# A nanobody against a Burkholderia cepacia complex GCN5 family acetyltransferase

The target, a GCN5 family acetyltransferase: MHFRSAVVSDLASIEELLRINGLPTEGVAEHMTNFVVAEELSAVVGCGGIEYYDNFALIRSVAVAEHARGSGLGKSIVSHLLTACRAHAVQSVCLLTTTAEEYFAGLGFVRVARHEVPPSLLASSQFQGVCPGSATAMLMAL

The starting nanobody, numbered sequentially along its chain: DVQLQESGGGLVQAGGSLRLSCAASGSLSSNAMMGWWRQAPGKEREFVARILGRRFTTLADSVKGRFTISIDSAENTLALQMNRLKPEDTAVYYCFARQRDDYWGQGTQVTVSS

Predicted complex (target, then binder):
């Protein structure tokens, strides 16, 4: 398993992985330079991305191919994204989740209401209707 | 479970200062959100200040520049330093914590006289 920064030629693979996982593809191309991919035998089997706004980051689009699930790959992707966020010196990291609230709570994320999200992050399409209204916002200070 | 106990409330003249403390008992994560809300008579409870993960602070616009929130990590104690107090700061002040669940203190009265 090899982790690397995404390149432009990865876009189609990332978008397909997201579609198969029922995740939005809007904004992926715009933020490609802040995506990571997990490679297995030259095939993209996992991805995740970051959007940066002022001193804040939004983790988005974490997905793992079905055959690669259960090996901790999702956790490894999130770990790589958090390392990048720390290197970027952001004050806090936010995400939206419908299914993984317990997992992110275990990492130290705390559930927040929309009005508790740092305002600069509201510029992301993820908060402007792309993610379902039932998605839980979570926040962690770095 | 977590229990929160406020102290430090009282009567103070306008322009004065007051320091509230909130002692937390039980198991609070170092990543927890902690903060202060207040409720004046006849009004809804309103946000005052919070600190996330013992380091990322946010203050309500109405108290920016006058109030400071901090944590004494050795004693697991949340503090609110209130300076240049105004009569409109008169309220019951509630300590608040969130991790998986929400926890509220019983409240402490702050009264600012002119």
């Amino acid at each position: 398993m090899h982790f690397r920064s995404a390149v432009v030629s990865d876009l189609a693979s990332i978008e397909e992985l997201l579609r198969i996982n029922g995740l939005p593809t809007e904004g992926v191309a715009e933020h490609m330079t802040n995506f990571v991919v997990a490679e297995e035998l030259s095939a993209v089997v996992g991805c995740g991305g970051i959007e940066y706004y002022d001193n804040f980051a939004l983790i988005r689009s974490v997905a793992v191919a079905e055959h690669a699930r259960g090996s901790g790959l999702g956790k490894s992707i999130v770990s790589h994204l958090l390392t990048a966020c720390r290197a970027h010196a952001v004050q806090s990291v936010c995400l939206l989740t419908t299914t993984a609230e317990e997992y992110f709570a275990g990492l130290g994320f705390v559930r927040v209401a929309r009005h508790e999200v740092p305002p600069s992050l509201l510029a992301s399409s993820q908060f402007q209707g792309v993610c379902p209204g039932s998605a839980t916002a979570m926040l962690m200070a770095l | 479970d977590v229990q929160l106990q406020e102290s430090g409330g009282g009567l103070v003249q306008a322009g004065g200062s007051l320091r509230l403390s909130c002692a937390a008992s039980g198991s609070l994560s170092s990543n927890a959100m902690m903060g202060w809300w207040r409720q004046a008579p006849g009004k809804e409870r309103e946000f005052v200040a919070r600190i996330l993960g013992r380091r990322f602070t946010t203050l309500a616009d109405s108290v920016k520049g006058r109030f400071t929130i901090s944590i004494d990590s050795a004693e697991n104690t949340l503090a609110l330093q209130m300076n240049r107090l105004k009569p409109e700061d008169t309220a019951v002040y509630y300590c608040f914590a969130r991790q998986r669940d929400d926890y509220w203190g019983q409240g402490t009265q702050v009264t600012v006289s002119s």

Every structure and every effect on binding here was predicted by computer, and none was measured.

## The CDR1 and CDR3 contacts

We began with N31W, in the binder's CDR1, where asparagine rested against Gly108 in a target loop. Upon this edit, the complex was predicted to form far less readily. Tryptophan found no lasting partner, and although the binder's Ala32 reached target Val110, its Leu52, Arg55 and Phe56 each lost a contact. The bulky ring probably nudged the binder out of place.

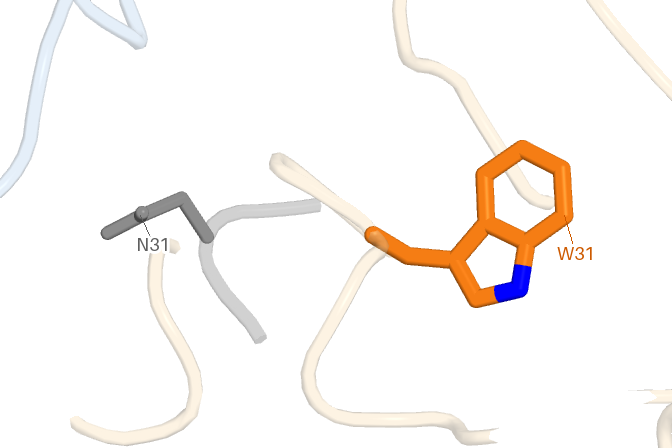
N31W, with the old binder overlaid on the new pose and no target residue near enough to draw; close-ups show old side chains gray, new ones orange and target residues blue. Each close-up shows one of several predicted models, with close polar atoms joined by dashes; the text goes by what most predictions agree on, which may be fewer bonds.

Next came D102L, in CDR3, where the binder's aspartate made a salt bridge with target Arg111. The predicted binding call was a large loss. The binder could not be placed reliably, perhaps because a greasy side chain suited this charged neighborhood poorly.

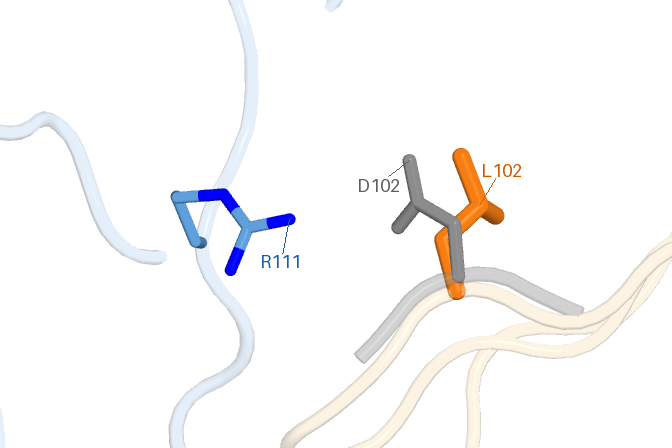
D102L, overlaid on the earlier pose, with target Arg111.

Then we had N31L+R98Y. The binder's Asn31 touched target Gly108, while its Arg98, in CDR3, lay against Val110 and Arg111, hydrogen-bonded to the Arg111 backbone and formed a salt bridge with Glu116. Relative to the starting design, predicted binding deteriorated sharply. No dependable pose emerged. Tyrosine could not supply the salt bridge, but either edit may have been responsible.

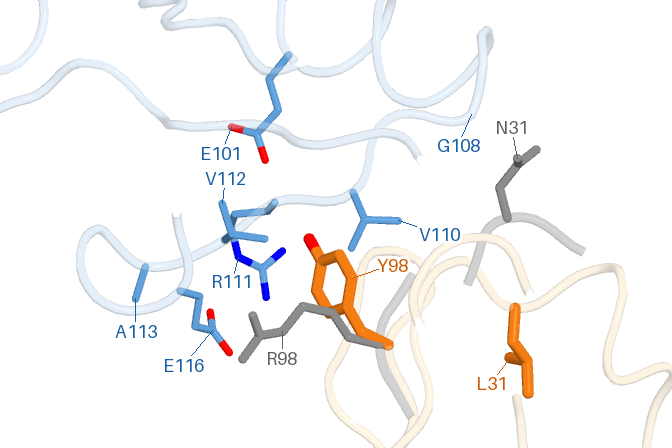
N31L+R98Y, overlaid on the earlier pose, with target residues including Gly108, Arg111 and Glu116.

The next candidate was M33Q+M34K+R55I+R100G. In the binder's CDR1, Met33 grazed target Val110, Val112 and Glu116, and Met34 had no regular partner. Its Arg55, in CDR2, touched Ala141 and hydrogen-bonded to the Leu142 backbone, while its Arg100, in CDR3, paired with target Glu102 and made a backbone hydrogen bond to Arg111. The modelled complex formed much less readily. Its geometry was uncertain, and losing the arginines was only one possible cause.

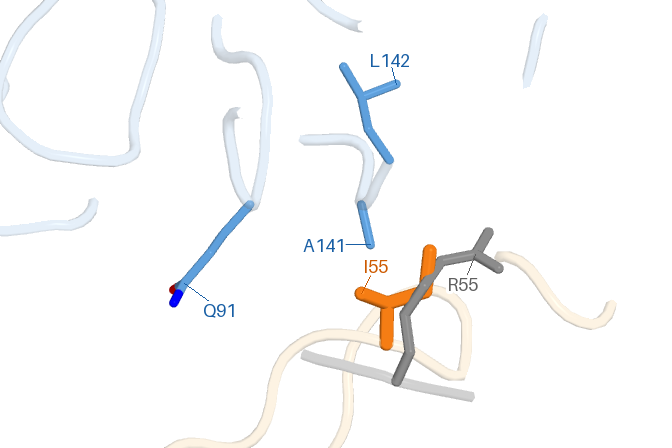
R55I, overlaid on the earlier pose, with target Gln91, Ala141 and Leu142.

R98S changed only the binder arginine that linked target Val110, Arg111 and Glu116. The computed call was a heavy loss. The binder had no trustworthy placement, suggesting that short, neutral serine could not replace arginine's reach and charge.

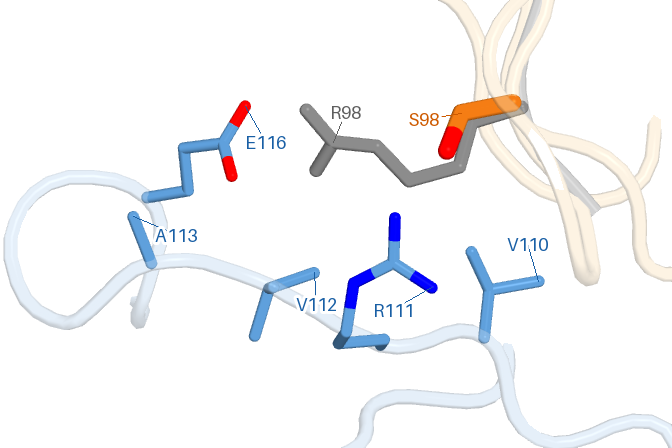
R98S, overlaid on the earlier pose, with target Val110 through Ala113 and Glu116.

## CDR2 and the charged contacts

With R54G we came to a binder arginine in CDR2 that had no persistent contact with the target. Predicted binding improved, and this became the best design so far. Glycine made no contact either, so the contacts did not explain the gain. Its flexibility may have helped the loop settle.

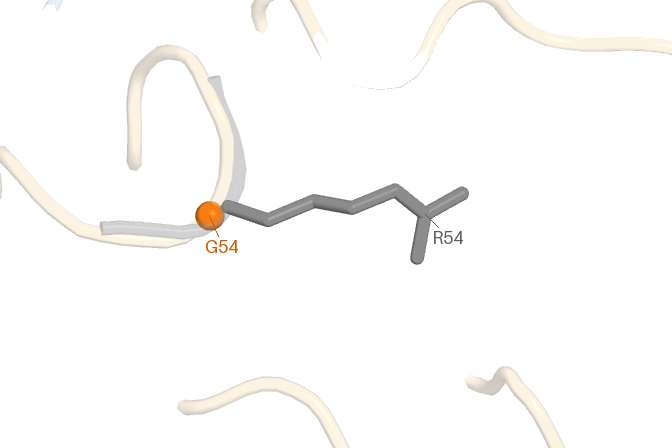
R54G, with no target residue near enough to draw.

On that background came N31E+R55K+R98K+D102E. The binder's Asn31 touched target Gly108, its Arg55 touched Ala141 and Leu142, its Arg98 linked Val110, Arg111 and Glu116, and its Asp102 paired with Arg111. The complex was predicted to form far less readily. No pose was convincing. Three edits preserved charge, yet altered reach or the new charge at position 31 could have mattered.

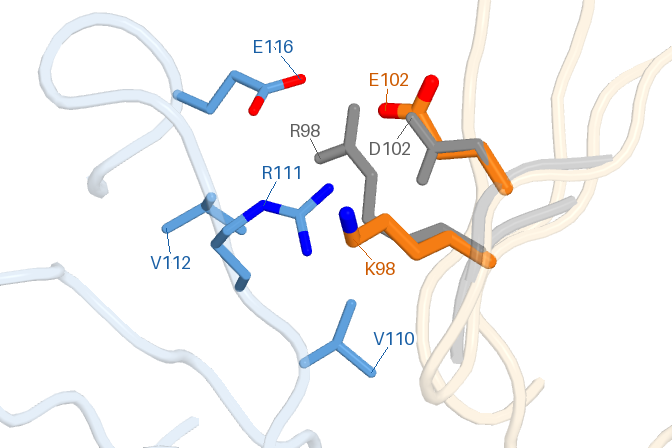
R98K and D102E, overlaid on the earlier pose, with target Val110, Arg111, Val112 and Glu116.

R50L+R100F replaced two binder arginines. Arg50, in CDR2, held target Glu116 by a salt bridge and a backbone hydrogen bond, and Arg100 paired with Glu102 on a target helix. The predicted call was a large loss. The new side chains still touched those glutamates, and the binder's Met33 and Trp37 gained contacts with Glu116 and His115, respectively. Nonpolar contact was apparently poor compensation for the polar bonds.

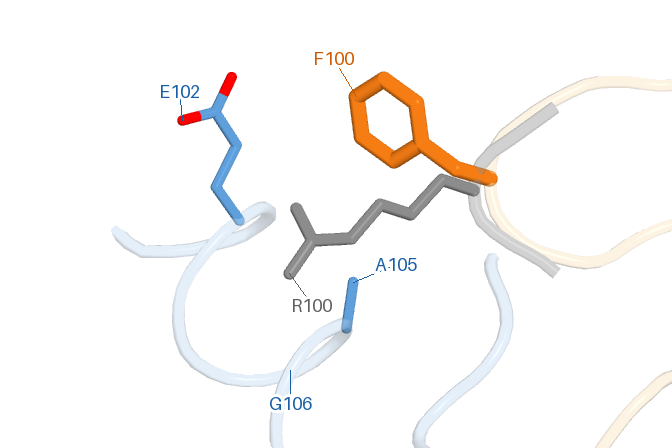
R100F with target Glu102, Ala105 and Gly106.

Now consider L52W. The binder's leucine, in CDR2, nestled against target Val110 and the strand carrying Leu139, Met140 and Ala141. Against the best design so far, computed binding deteriorated steeply. The placement became unreliable, plausibly because this hydrophobic patch lacked room for tryptophan.

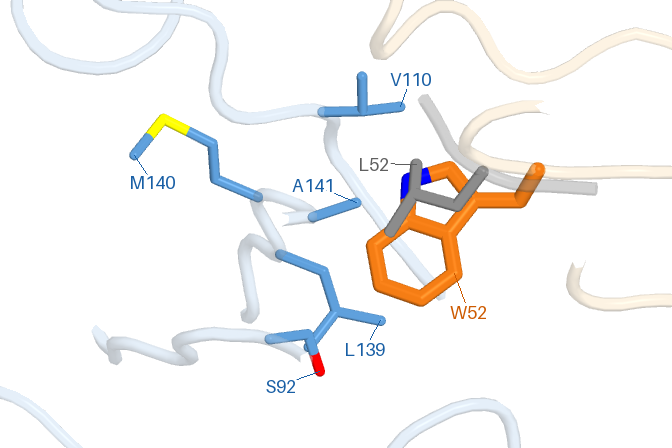
L52W with target Ser92, Val110, Leu139, Met140 and Ala141.

R55I+R100H changed the binder arginines that met target Ala141 and Leu142 on one side and Glu102 on the other. The modelled complex formed much less readily. Its arrangement was unresolved. Isoleucine has no side-chain hydrogen-bond donor and histidine is mostly neutral, so either could have contributed.

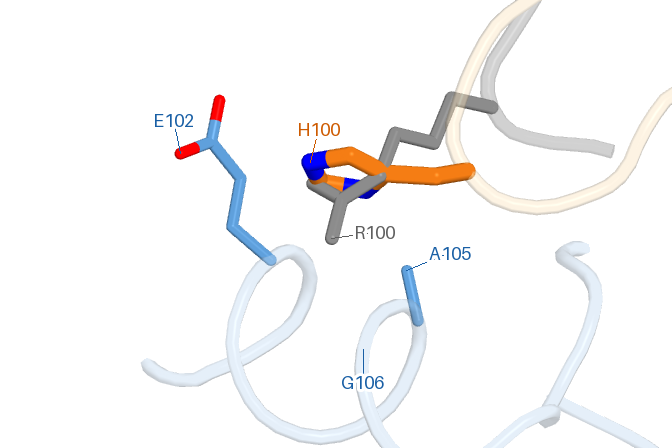
R100H with target Glu102, Ala105 and Gly106.

## Around the target's Glu116 and Pro118

Next was R50Y+F56Y, both in CDR2. The binder's Arg50 bonded to target Glu116, and its Phe56 lay against the target's own Phe56 and Pro118. The predicted call was a gain, and both edits were carried forward. Tyr50 gave up the salt bridge but kept the backbone hydrogen bond, while Tyr56 added contact with target Ser92. Tyrosine's pairing of a ring with a hydroxyl may have suited these partly polar surfaces, though neither edit was tested alone.

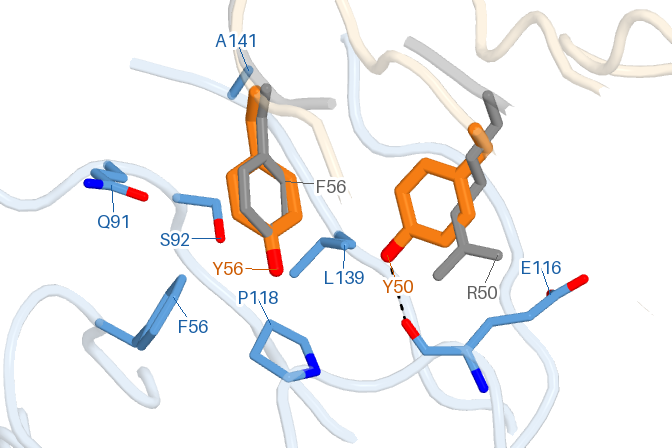
R50Y+F56Y with target residues including Phe56, Ser92, Glu116 and Pro118.

Y50R+Q99D followed. The binder's Tyr50 hydrogen-bonded to the target's Glu116 backbone, and its Gln99, in CDR3, only brushed Val110. Relative to the best design so far, predicted binding deteriorated. Arg50 touched Glu116 without that hydrogen bond, and Asp99 skimmed Val110 and Arg111. The new negative charge might have been unwelcome, but the two effects could not be separated.

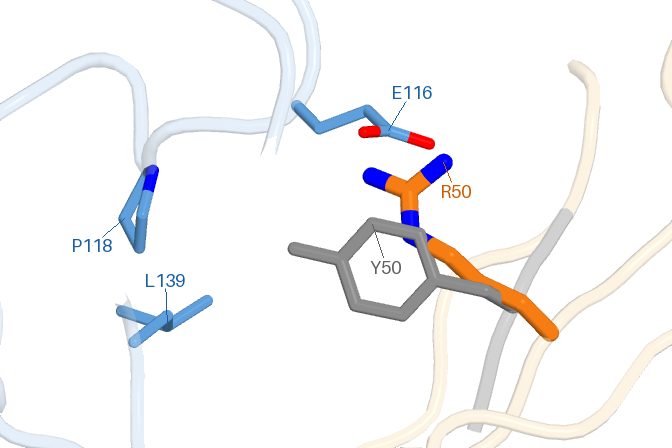
Y50R with target Glu116, Pro118 and Leu139.

M34R altered a binder methionine in CDR1 with no regular target partner. The complex was predicted to form about as readily, and the edit was not kept. Arginine also stayed clear of the target, which probably explained the indifference.

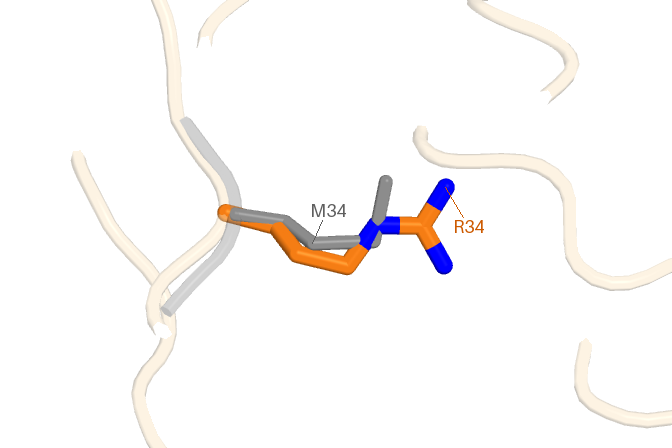
M34R, with no target residue near enough to draw.

## The target's C-terminal end and Arg111 loop

Then came Y50R+R55K+T57I+D102E. The binder's Tyr50 hydrogen-bonded to target Glu116, its Arg55 touched Ala141 and bonded to the Leu142 backbone, its Thr57 in CDR2 had no lasting partner, and its Asp102 paired with Arg111. The computed call was a gain, making this the best design so far.

Arg50 simply touched Glu116, Lys55 kept the Leu142 hydrogen bond, and neither Ile57 nor the binder's Glu102 held a contact. The binder's Tyr56 traded target Ser92 for Leu139, and its Arg98 no longer leaned on Arg111, though it still bonded to that backbone. The contacts offered no clear explanation, but the salt bridge to Arg111 was evidently dispensable here.

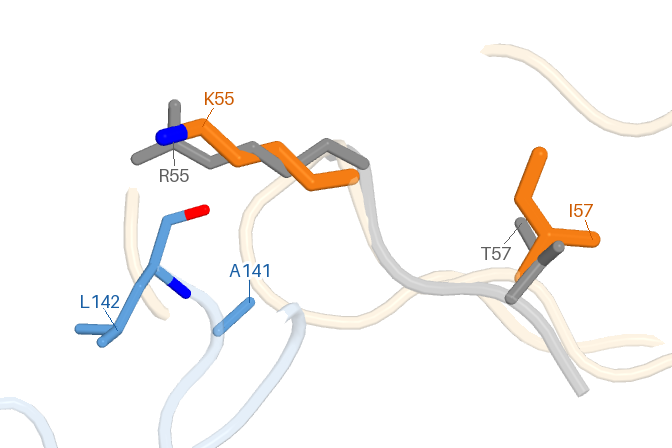
R55K and T57I with target Ala141 and Leu142.

In K55L+Y56W, the outgoing binder lysine hydrogen-bonded to target Leu142, and the tyrosine lay against target Phe56, Pro118 and Leu139. Predicted binding deteriorated greatly. Trp56 kept the same partners, whereas Leu55 touched only Ala141. The missing hydrogen bond was a plausible cause, though the larger ring could also have hurt.

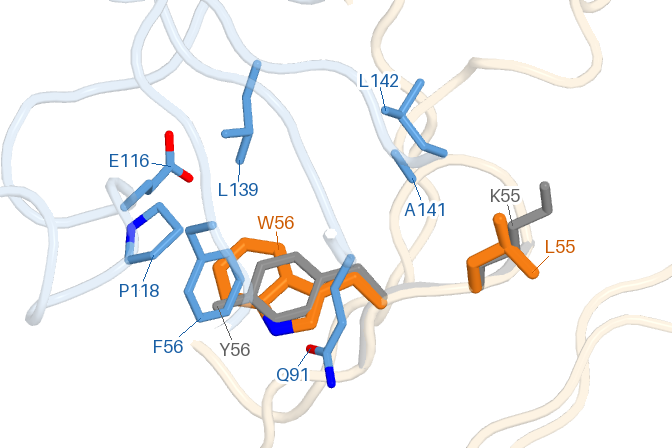
K55L+Y56W with target residues including Phe56, Pro118, Leu139, Ala141 and Leu142.

R98N replaced the binder arginine that touched target Val110, bonded to the Arg111 backbone and paired with Glu116. Upon this edit, the modelled complex formed far less readily. No reliable pose remained. Like serine, asparagine was presumably too short and lacked the charge.

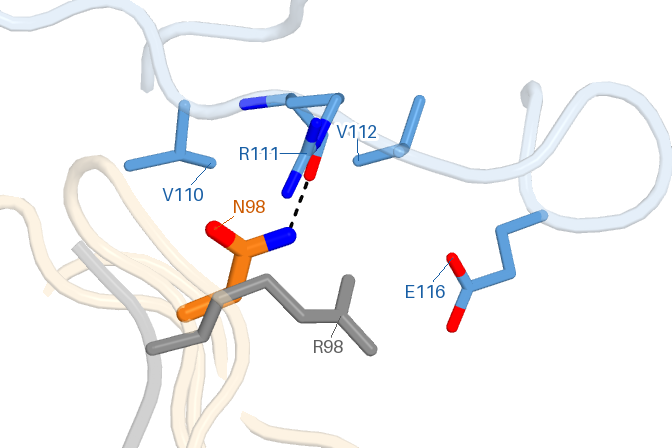
R98N, overlaid on the earlier pose, with target Val110, Arg111, Val112 and Glu116.

## The interface as a whole

The overall best design carried R54G+R55K+F56Y+T57I+D102E, with position 50 back to arginine. Its modelled interface was confident, and its predicted binding was far better than at the start.

Its sequence: DVQLQESGGGLVQAGGSLRLSCAASGSLSSNAMMGWWRQAPGKEREFVARILGGKYITLADSVKGRFTISIDSAENTLALQMNRLKPEDTAVYYCFARQRDEYWGQGTQVTVSS

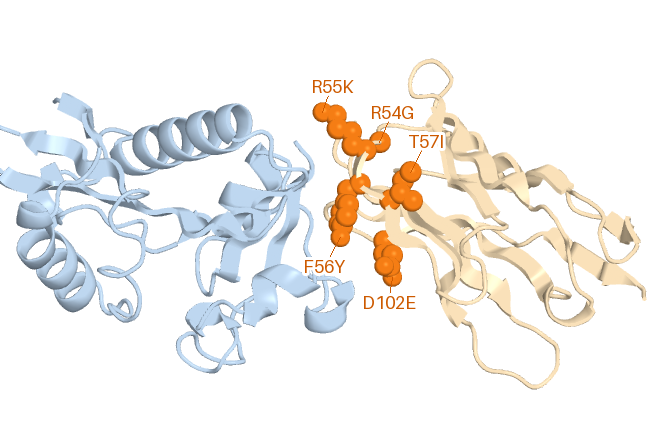
The final complex, with the target pale blue, the binder pale orange and side chains that differ from the start as orange spheres.

So what did this target want? In the binder's CDR3, the predictions favored Arg98, spanning the target's Arg111 backbone and Glu116. They also favored Arg100 against target Glu102 and Ala105, although it was only ever replaced alongside other edits. Binder position 102 accepted either acidic residue.

In CDR2, they favored a moderately sized hydrophobic residue, Leu52, on the patch from target Val110 and Leu139 through Ala141, and glycine over arginine at 54. The better designs had a long, positive hydrogen-bond donor at 55 for target Leu142, tyrosine at 56 against target Phe56 and Pro118, and arginine or tyrosine at 50 beside Glu116. In CDR1, the modest Asn31 stayed against target Gly108.

The predictions argued against tryptophan at binder positions 31 and 52, leucine at 102 and any tested replacement of Arg98. With less certainty, because those edits came in groups, they also discouraged nonpolar side chains at 55 and 100.